# Shaping a minibinder against a Cyanobium cupin

The target is a cupin domain-containing protein from an unclassified Cyanobium, and the sequence shown may be just one domain of it.

Target sequence: MLVLVAYGAPGLSHPQPAVVPPQEQLNHGQQVTVTKGVLAVKRLGGQPLGPDFPTLRGRELRLRELTIAPGGSIALHRHDQRPGVAYVLEGTMTERRGPGFVPQVIHTGEAAFEGSGVSHWWRNEGTTPARALVVDIVPLETP

The binder is a helical miniprotein of 74 residues, starting as: MTIAEQLRAAVESGLLDDFADRMTDEMVDSLSLAEVRELRRVLAELRRQSPPLDRDQRAAYRRVRRRVLRRLRQ

This is the structural model for those sequences.
Amino acid sequence: MLVLVAYGAPGLSHPQPAVVPPQEQLNHGQQVTVTKGVLAVKRLGGQPLGPDFPTLRGRELRLRELTIAPGGSIALHRHDQRPGVAYVLEGTMTERRGPGFVPQVIHTGEAAFEGSGVSHWWRNEGTTPARALVVDIVPLETP
Amino acid sequence: MTIAEQLRAAVESGLLDDFADRMTDEMVDSLSLAEVRELRRVLAELRRQSPPLDRDQRAAYRRVRRRVLRRLRQ
Repeated sequence: MLVLVAYGAPGLSHPQPAVVPPQEQLNHGQQVTVTKGVLAVKRLGGQPLGPDFPTLRGRELRLRELTIAPGGSIALHRHDQRPGVAYVLEGTMTERRGPGFVPQVIHTGEAAFEGSGVSHWWRNEGTTPARALVVDIVPLETP
Repeated sequence: MTIAEQLRAAVESGLLDDFADRMTDEMVDSLSLAEVRELRRVLAELRRQSPPLDRDQRAAYRRVRRRVLRRLRQ
């Protein structure tokens, strides 16, 4: 936990290590920035929140169903004022959540909660399609 | 992959809102003007596409467009 010793321990002779953003790091802990293999995104509904909660005027509770092919991925993104939950209906999805981005497999019947500040990406590392419900609070789009 | 290619991939996936959440003011400010102009070009194409963007994608589209145009006005 000397992460703040950014480029090494005290006494190192290398004050500025090079940034290493190669494609190989994407395979070993670098974050995925491309969404691919999404077979379907279905909006199942939404509920405006303003009528019940004036401080949430302009927000809605939204439900979507996602289907992700084997090997498909959802690129790195951050939840700032879009809280939600992903619940896996079928298959599995691997979440990598910051700051460590350690893989965590979310199985059928399990959920990942996405509070303020959550930064993560996902991959279907299984061999079958994954299906998930995604519930979030989002800005209500005006016509 | 260029930032503009990432935008196209996000639209194709149906998850433009995740891309939009990554396109913060800080992120857009870090892009070159050439990159931002290319984003504007792709956004103009997306506005005219057939079939049109769905409701969720339109909301995300407007967020990205607002930040891109703000950056170009500076």

The target's site spans strands and loops. It includes nonpolar residues (Val34, Val38, Val41, Leu66, Ile74), a histidine (His77), basic residues (Arg43, Arg62, Arg64, Arg78, Arg82) and acidic ones (Glu60, Asp136, Glu141).

Every structure and binding outcome here is computed, and none is measured. Each trial makes replacements in the best binder so far, called the reference.

## 1. Tyrosine in place of Asp56

Predicted binding with tyrosine in place of Asp56 worsens. The aspartate, in the binder's fifth helix, forms salt bridges with target Arg43 and Arg62. Tyrosine instead hydrogen-bonds to target Glu60 and lies against Arg62, Val138 and Leu140, and the binder shifts. The new packing apparently cannot repay the lost charge pairing.

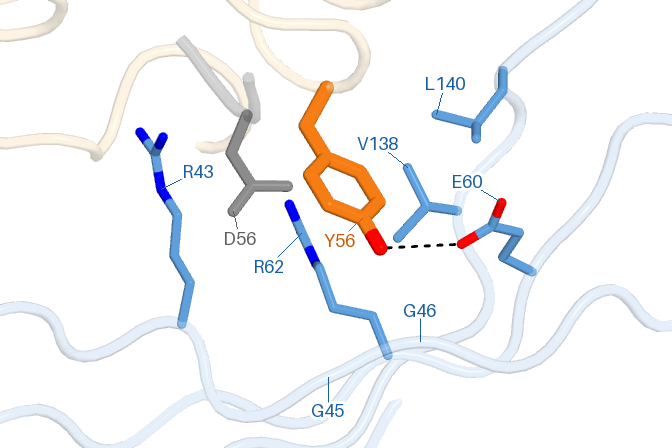
Tyrosine (orange) in place of Asp56 (gray), with target residues in blue, including Arg43, Glu60 and Arg62. These views use one predicted model apiece and draw its polar contacts as dashes; only those that persist from model to model count as bonds in the text.

## 2. Phenylalanine in place of Arg22

Phenylalanine in place of Arg22 appears to impair modelled binding. From the second helix, arginine hydrogen-bonds to the target backbone at Thr33 and Leu76. The phenyl ring cannot donate such bonds and finds no lasting contact, which probably explains the loss.

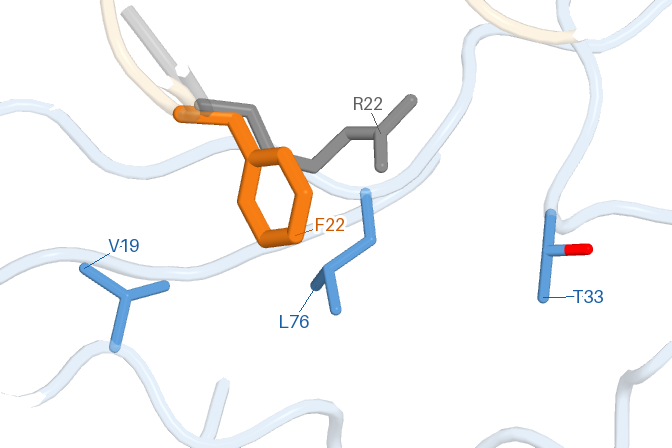
Phenylalanine in place of Arg22, with target Val19, Thr33 and Leu76.

## 3. Glutamine in place of Arg22, methionine in place of Arg62

With glutamine in place of Arg22 and methionine in place of the binder's Arg62, binding is expected to be compromised. Glutamine trades the backbone hydrogen bonds for contact with target His77. Methionine, in the fifth helix, loses a salt bridge to target Glu141. The binder shifts, and either replacement could be responsible.

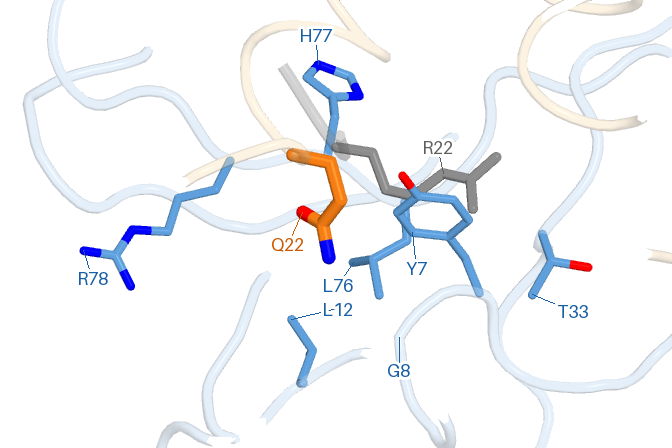
Glutamine in place of Arg22, with target Thr33, Leu76 and His77.

## 4. Glutamate in place of Asp17, lysine in place of Arg22

Here glutamate stands in place of Asp17 and lysine in place of Arg22, and the predicted result is a far looser binder. In the reference, Asp17 of the second helix pairs with target Arg62, Arg64 and Arg82. Both replacements preserve charge, yet the variant cannot be placed reliably, suggesting that geometry matters at one or both positions.

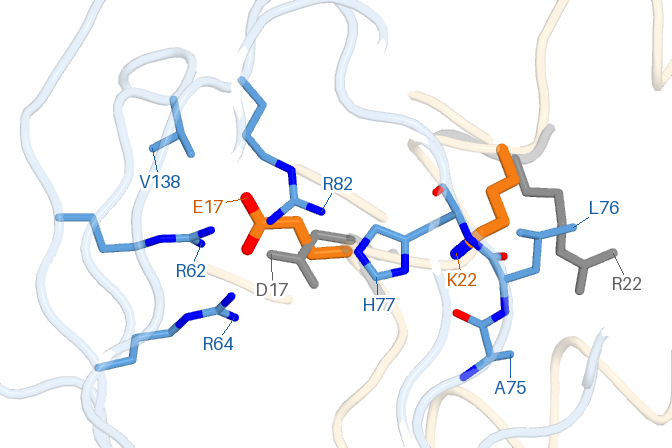
Glutamate in place of Asp17 and lysine in place of Arg22, laid onto the reference pose, with target Arg62, Arg64, Leu76 and Arg82.

## 5. Glutamate in place of Asp21

The form with glutamate in place of Asp21 is predicted to perform worse than the reference. This second-helix residue keeps its salt bridge to target Arg82 and now reaches Arg78 and the Asp80 backbone. However, binder Asp18 loses its hydrogen bond to target His77, so the extra length may disturb neighbouring contacts.

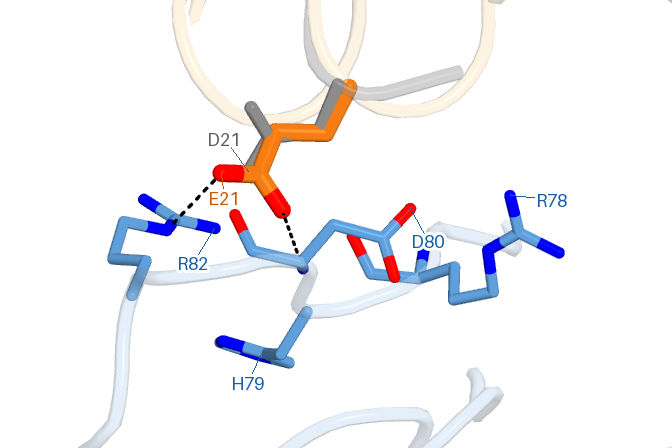
Glutamate in place of Asp21, with target Arg78, Asp80 and Arg82.

## 6. Isoleucine in place of Leu15

The variant with isoleucine in place of Leu15 is computed to be a far weaker binder. Leucine reaches from a loop to target Val41, Leu66 and Ile74, whereas its isomer yields no dependable binding arrangement. Branching nearer the backbone may fit this nonpolar patch poorly.

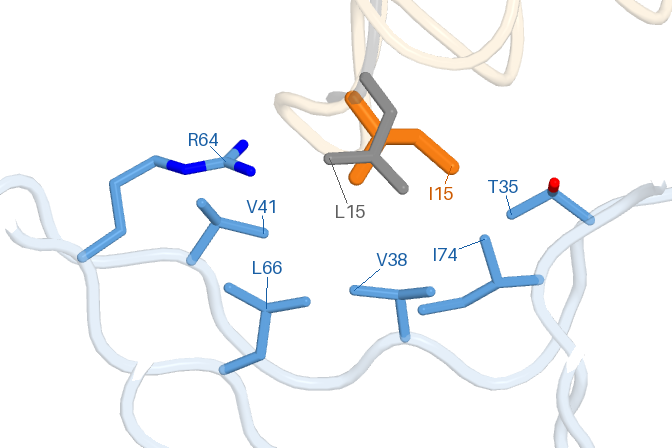
Isoleucine in place of Leu15, with target Val41, Leu66 and Ile74.

## 7. Arginine in place of Gln6

Modelled binding with arginine in place of Gln6 worsens. Both side chains only graze target Thr33 from the first helix, so the contacts do not explain the result.

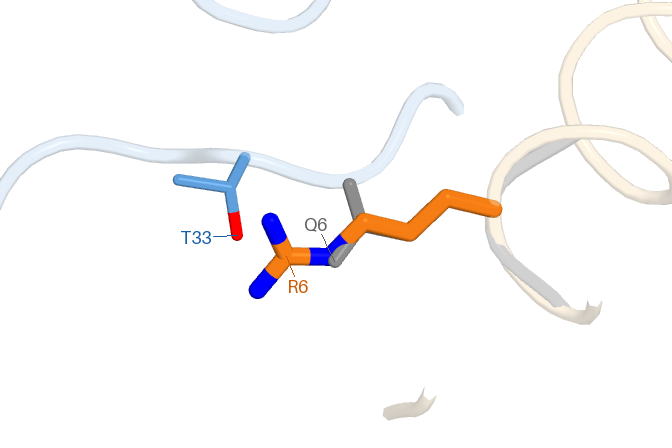
Arginine in place of Gln6, with target Thr33.

## 8. Isoleucine in place of Asp18

Isoleucine in place of Asp18 appears to improve predicted binding. The second-helix aspartate hydrogen-bonds to target His77 and pairs with Arg82. Isoleucine instead rests against target Ile74, Ala75 and His77, while binder Arg55 and Arg58 gain contacts at the target's C-terminal end. Nonpolar packing seems to suit this spot better than charge. This variant becomes the reference.

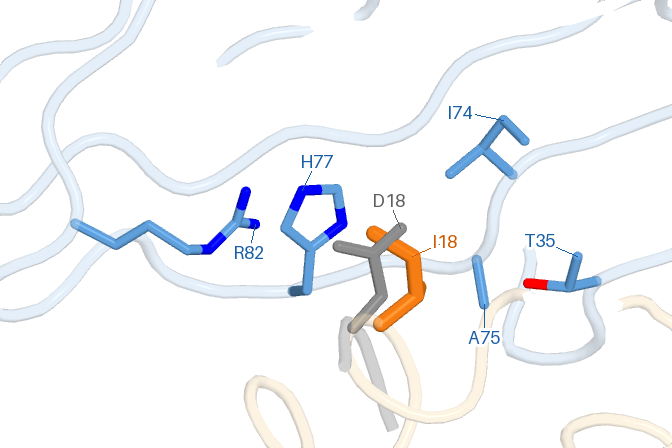
Isoleucine in place of Asp18, with target Ile74, Ala75, His77 and Arg82.

## 9. Tryptophan in place of Met1, valine in place of Gly14

With tryptophan in place of Met1 and valine in place of Gly14, binding is expected to be severely compromised. In the reference, the terminal methionine touches target Val34 and the loop glycine skims target Val41. The variant has no credible placement. Added bulk or lost loop flexibility could be responsible, but the replacements are not separated.

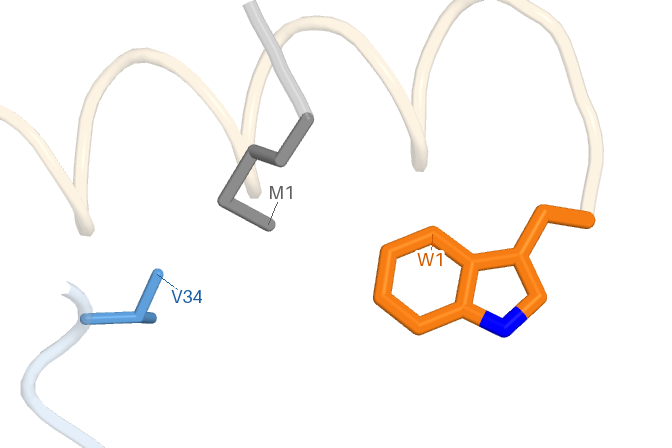
Tryptophan in place of Met1, laid onto the reference pose, with target Val34.

## 10. Valine in place of Met1, isoleucine in place of Thr24

This trial evaluates valine in place of Met1 with isoleucine in place of Thr24, and the modelled binder is far looser. Beforehand, Met1 meets target Val34, and Thr24, in a loop, brushes target Arg78. The new complex is too uncertain to show which replacement does the harm.

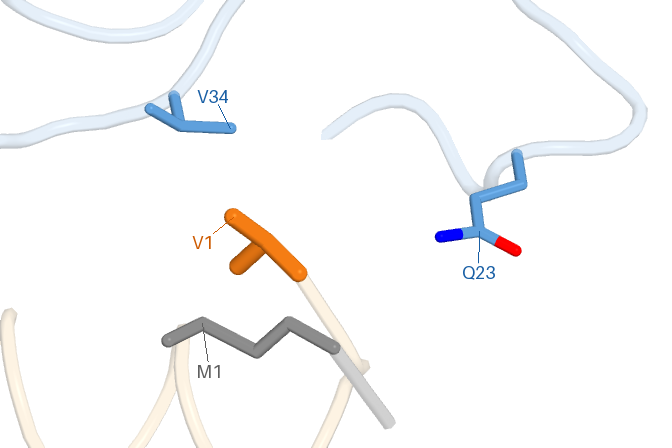
Valine in place of Met1, with target Gln23 and Val34.

## 11. Tryptophan in place of Ser13, threonine in place of Asp21

The form with tryptophan in place of Ser13 and threonine in place of Asp21 performs far worse in prediction, with no trustworthy docking. In the reference, Ser13 of the first helix sits against target Val38, and Asp21 meets target His77 and Arg82. Crowding by tryptophan and loss of the Arg82 salt bridge are both plausible causes.

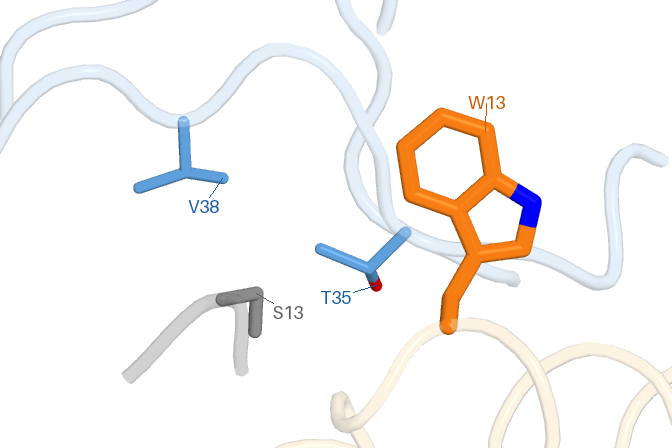
Tryptophan in place of Ser13, laid onto the reference pose, with target Thr35 and Val38.

## 12. Tryptophan in place of Arg55

The variant with tryptophan in place of Arg55 is predicted to be a weaker binder. The fifth-helix arginine pairs with target Glu60, despite lying near target Arg43. Tryptophan keeps the packing along target Glu141 to Pro143 but loses that salt bridge, and binder Arg58 loses its hydrogen bonds to the target backbone. These polar losses may account for the decline.

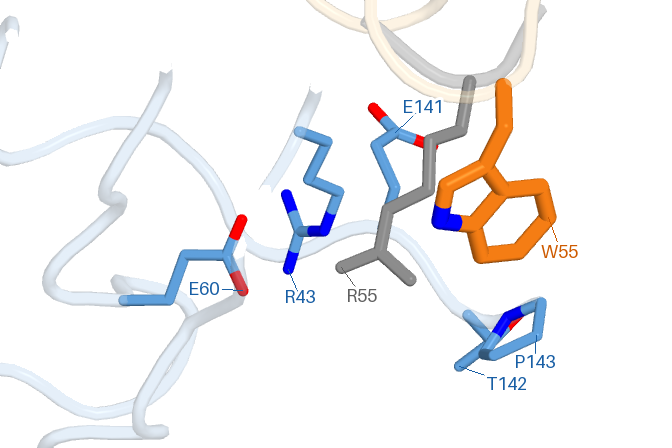
Tryptophan in place of Arg55, with target Arg43, Glu60 and Glu141 to Pro143.

## 13. Lysine in place of Arg58

Computed binding with lysine in place of Arg58 holds about level, and the reference stays. Arginine, in the fifth helix, hydrogen-bonds to the backbone of target Thr142 and Pro143, while lysine scarcely reaches target Glu141. Those bonds to the chain's end seem to contribute little.

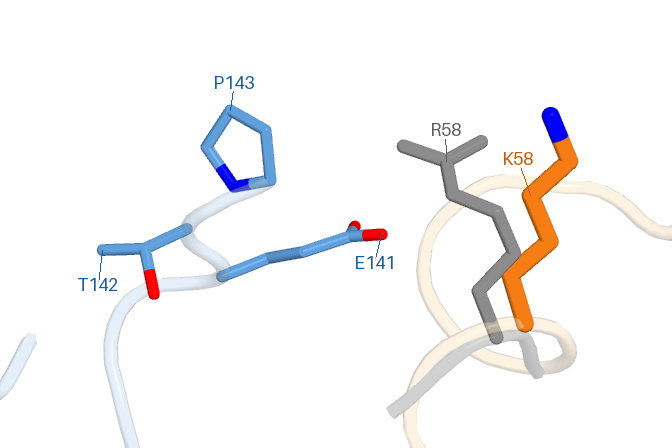
Lysine in place of Arg58, with target Glu141, Thr142 and Pro143.

## 14. Serine in place of Asp17

Serine in place of Asp17 appears to impair predicted binding greatly. Short and neutral, serine cannot reproduce the salt bridges to target Arg62 and Arg64, and the binder's position becomes uncertain. Aspartate probably serves as an anchor, a reading consistent with trial 4.

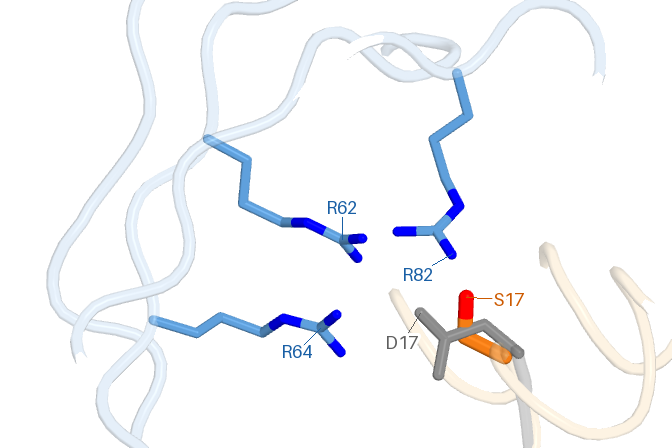
Serine in place of Asp17, laid onto the reference pose, with target Arg62, Arg64 and Arg82.

## 15. Arginine in place of Met1

With arginine in place of Met1, binding is expected to be essentially untouched. Both contact target Val34, perhaps because arginine's hydrocarbon stem can stand in for methionine. The replacement is not carried forward.

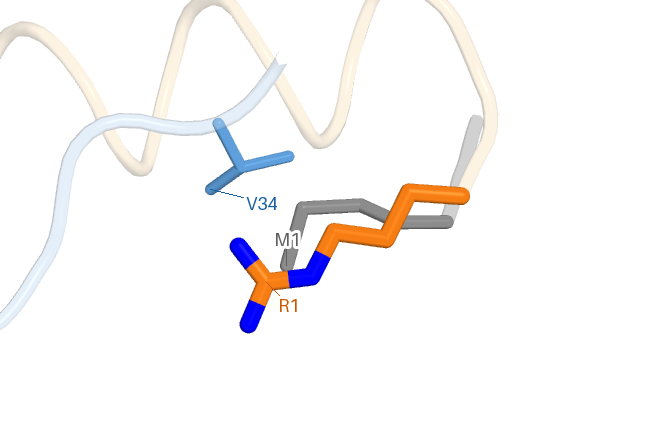
Arginine in place of Met1, with target Val34.

## 16. Alanine in place of Ser13, serine in place of Arg63

Here alanine stands in place of Ser13 and serine in place of Arg63, giving a binder predicted to be tighter. Alanine keeps the contact with target Val38, and binder Asp21 gains a backbone-to-backbone hydrogen bond with target Arg78. Position 63, in the fifth helix, has no persistent target contact either way. Alanine may favor the helix, or shedding a positive charge may suit this arginine-rich site, but neither effect is isolated. Both replacements enter the reference.

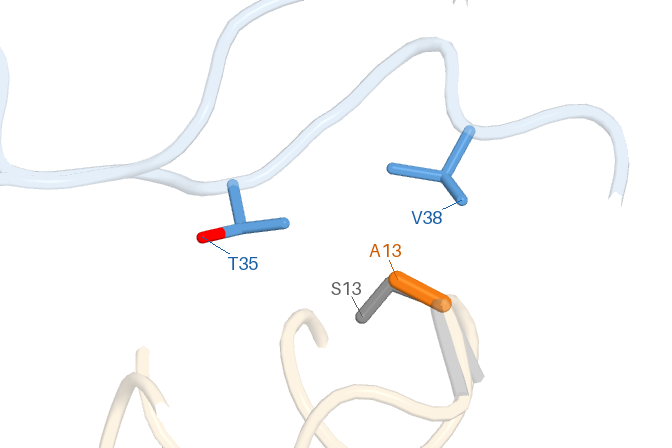
Alanine in place of Ser13, with target Thr35 and Val38.

## 17. Valine in place of Met1

The form with valine in place of Met1 is computed to perform better than the reference, and is kept. Valine retains the contact with target Val34, while binder Arg22 gains packing against target Leu76 and a hydrogen bond to its backbone. A compact side chain may seat better than methionine or arginine. This points to isoleucine at position 24 as the problem in trial 10, although the reference has since changed.

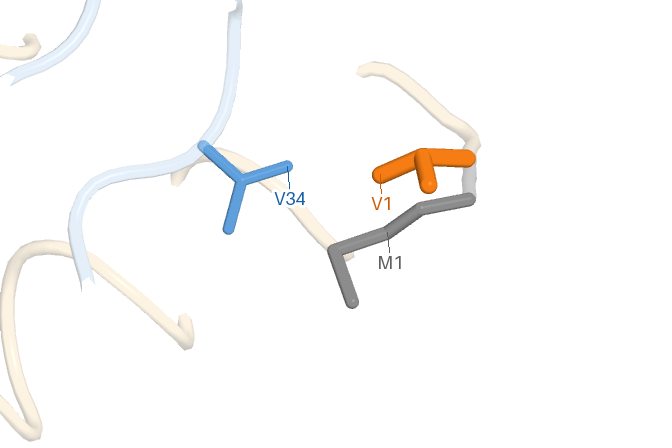
Valine in place of Met1, with target Val34.

## What this target wants

The best design carries Val1, Ala13, Ile18 and Ser63. It is predicted to bind far better than the starting design, with a confidently modelled interface.

Final sequence: VTIAEQLRAAVEAGLLDIFADRMTDEMVDSLSLAEVRELRRVLAELRRQSPPLDRDQRAAYRSVRRRVLRRLRQ

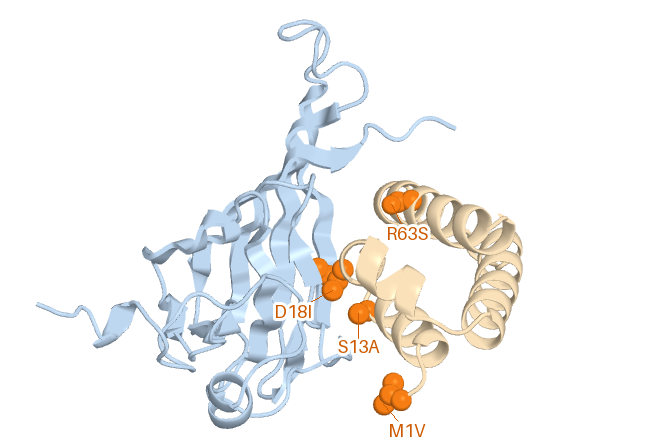
The final complex, with the target pale blue, the binder pale orange and side chains that differ from the start as orange spheres.

The predictions favor a nonpolar centre flanked by acids. Binder Leu15 covers target Val38, Val41 and Leu66, and binder Ile18 covers target Ile74, Ala75 and His77. Aspartates at binder positions 17, 21 and 56 meet the target's arginines. Arginine is favored at binder position 22, for bonding to the target backbone, and at 55, although its salt bridge is absent from the final model. Compact residues suit the binder's first segment: valine at 1, and alanine at 13 together with serine at 63.

The predictions disfavor aromatic replacements at binder positions 22, 55 and 56, serine at 17 and arginine at 6. Added bulk at 13, 14 or 24 is suspect, though seen only in paired replacements. Even conservative choices, such as isoleucine at 15 or glutamate at 21, lower predicted binding, so side-chain shape needs as much care as charge.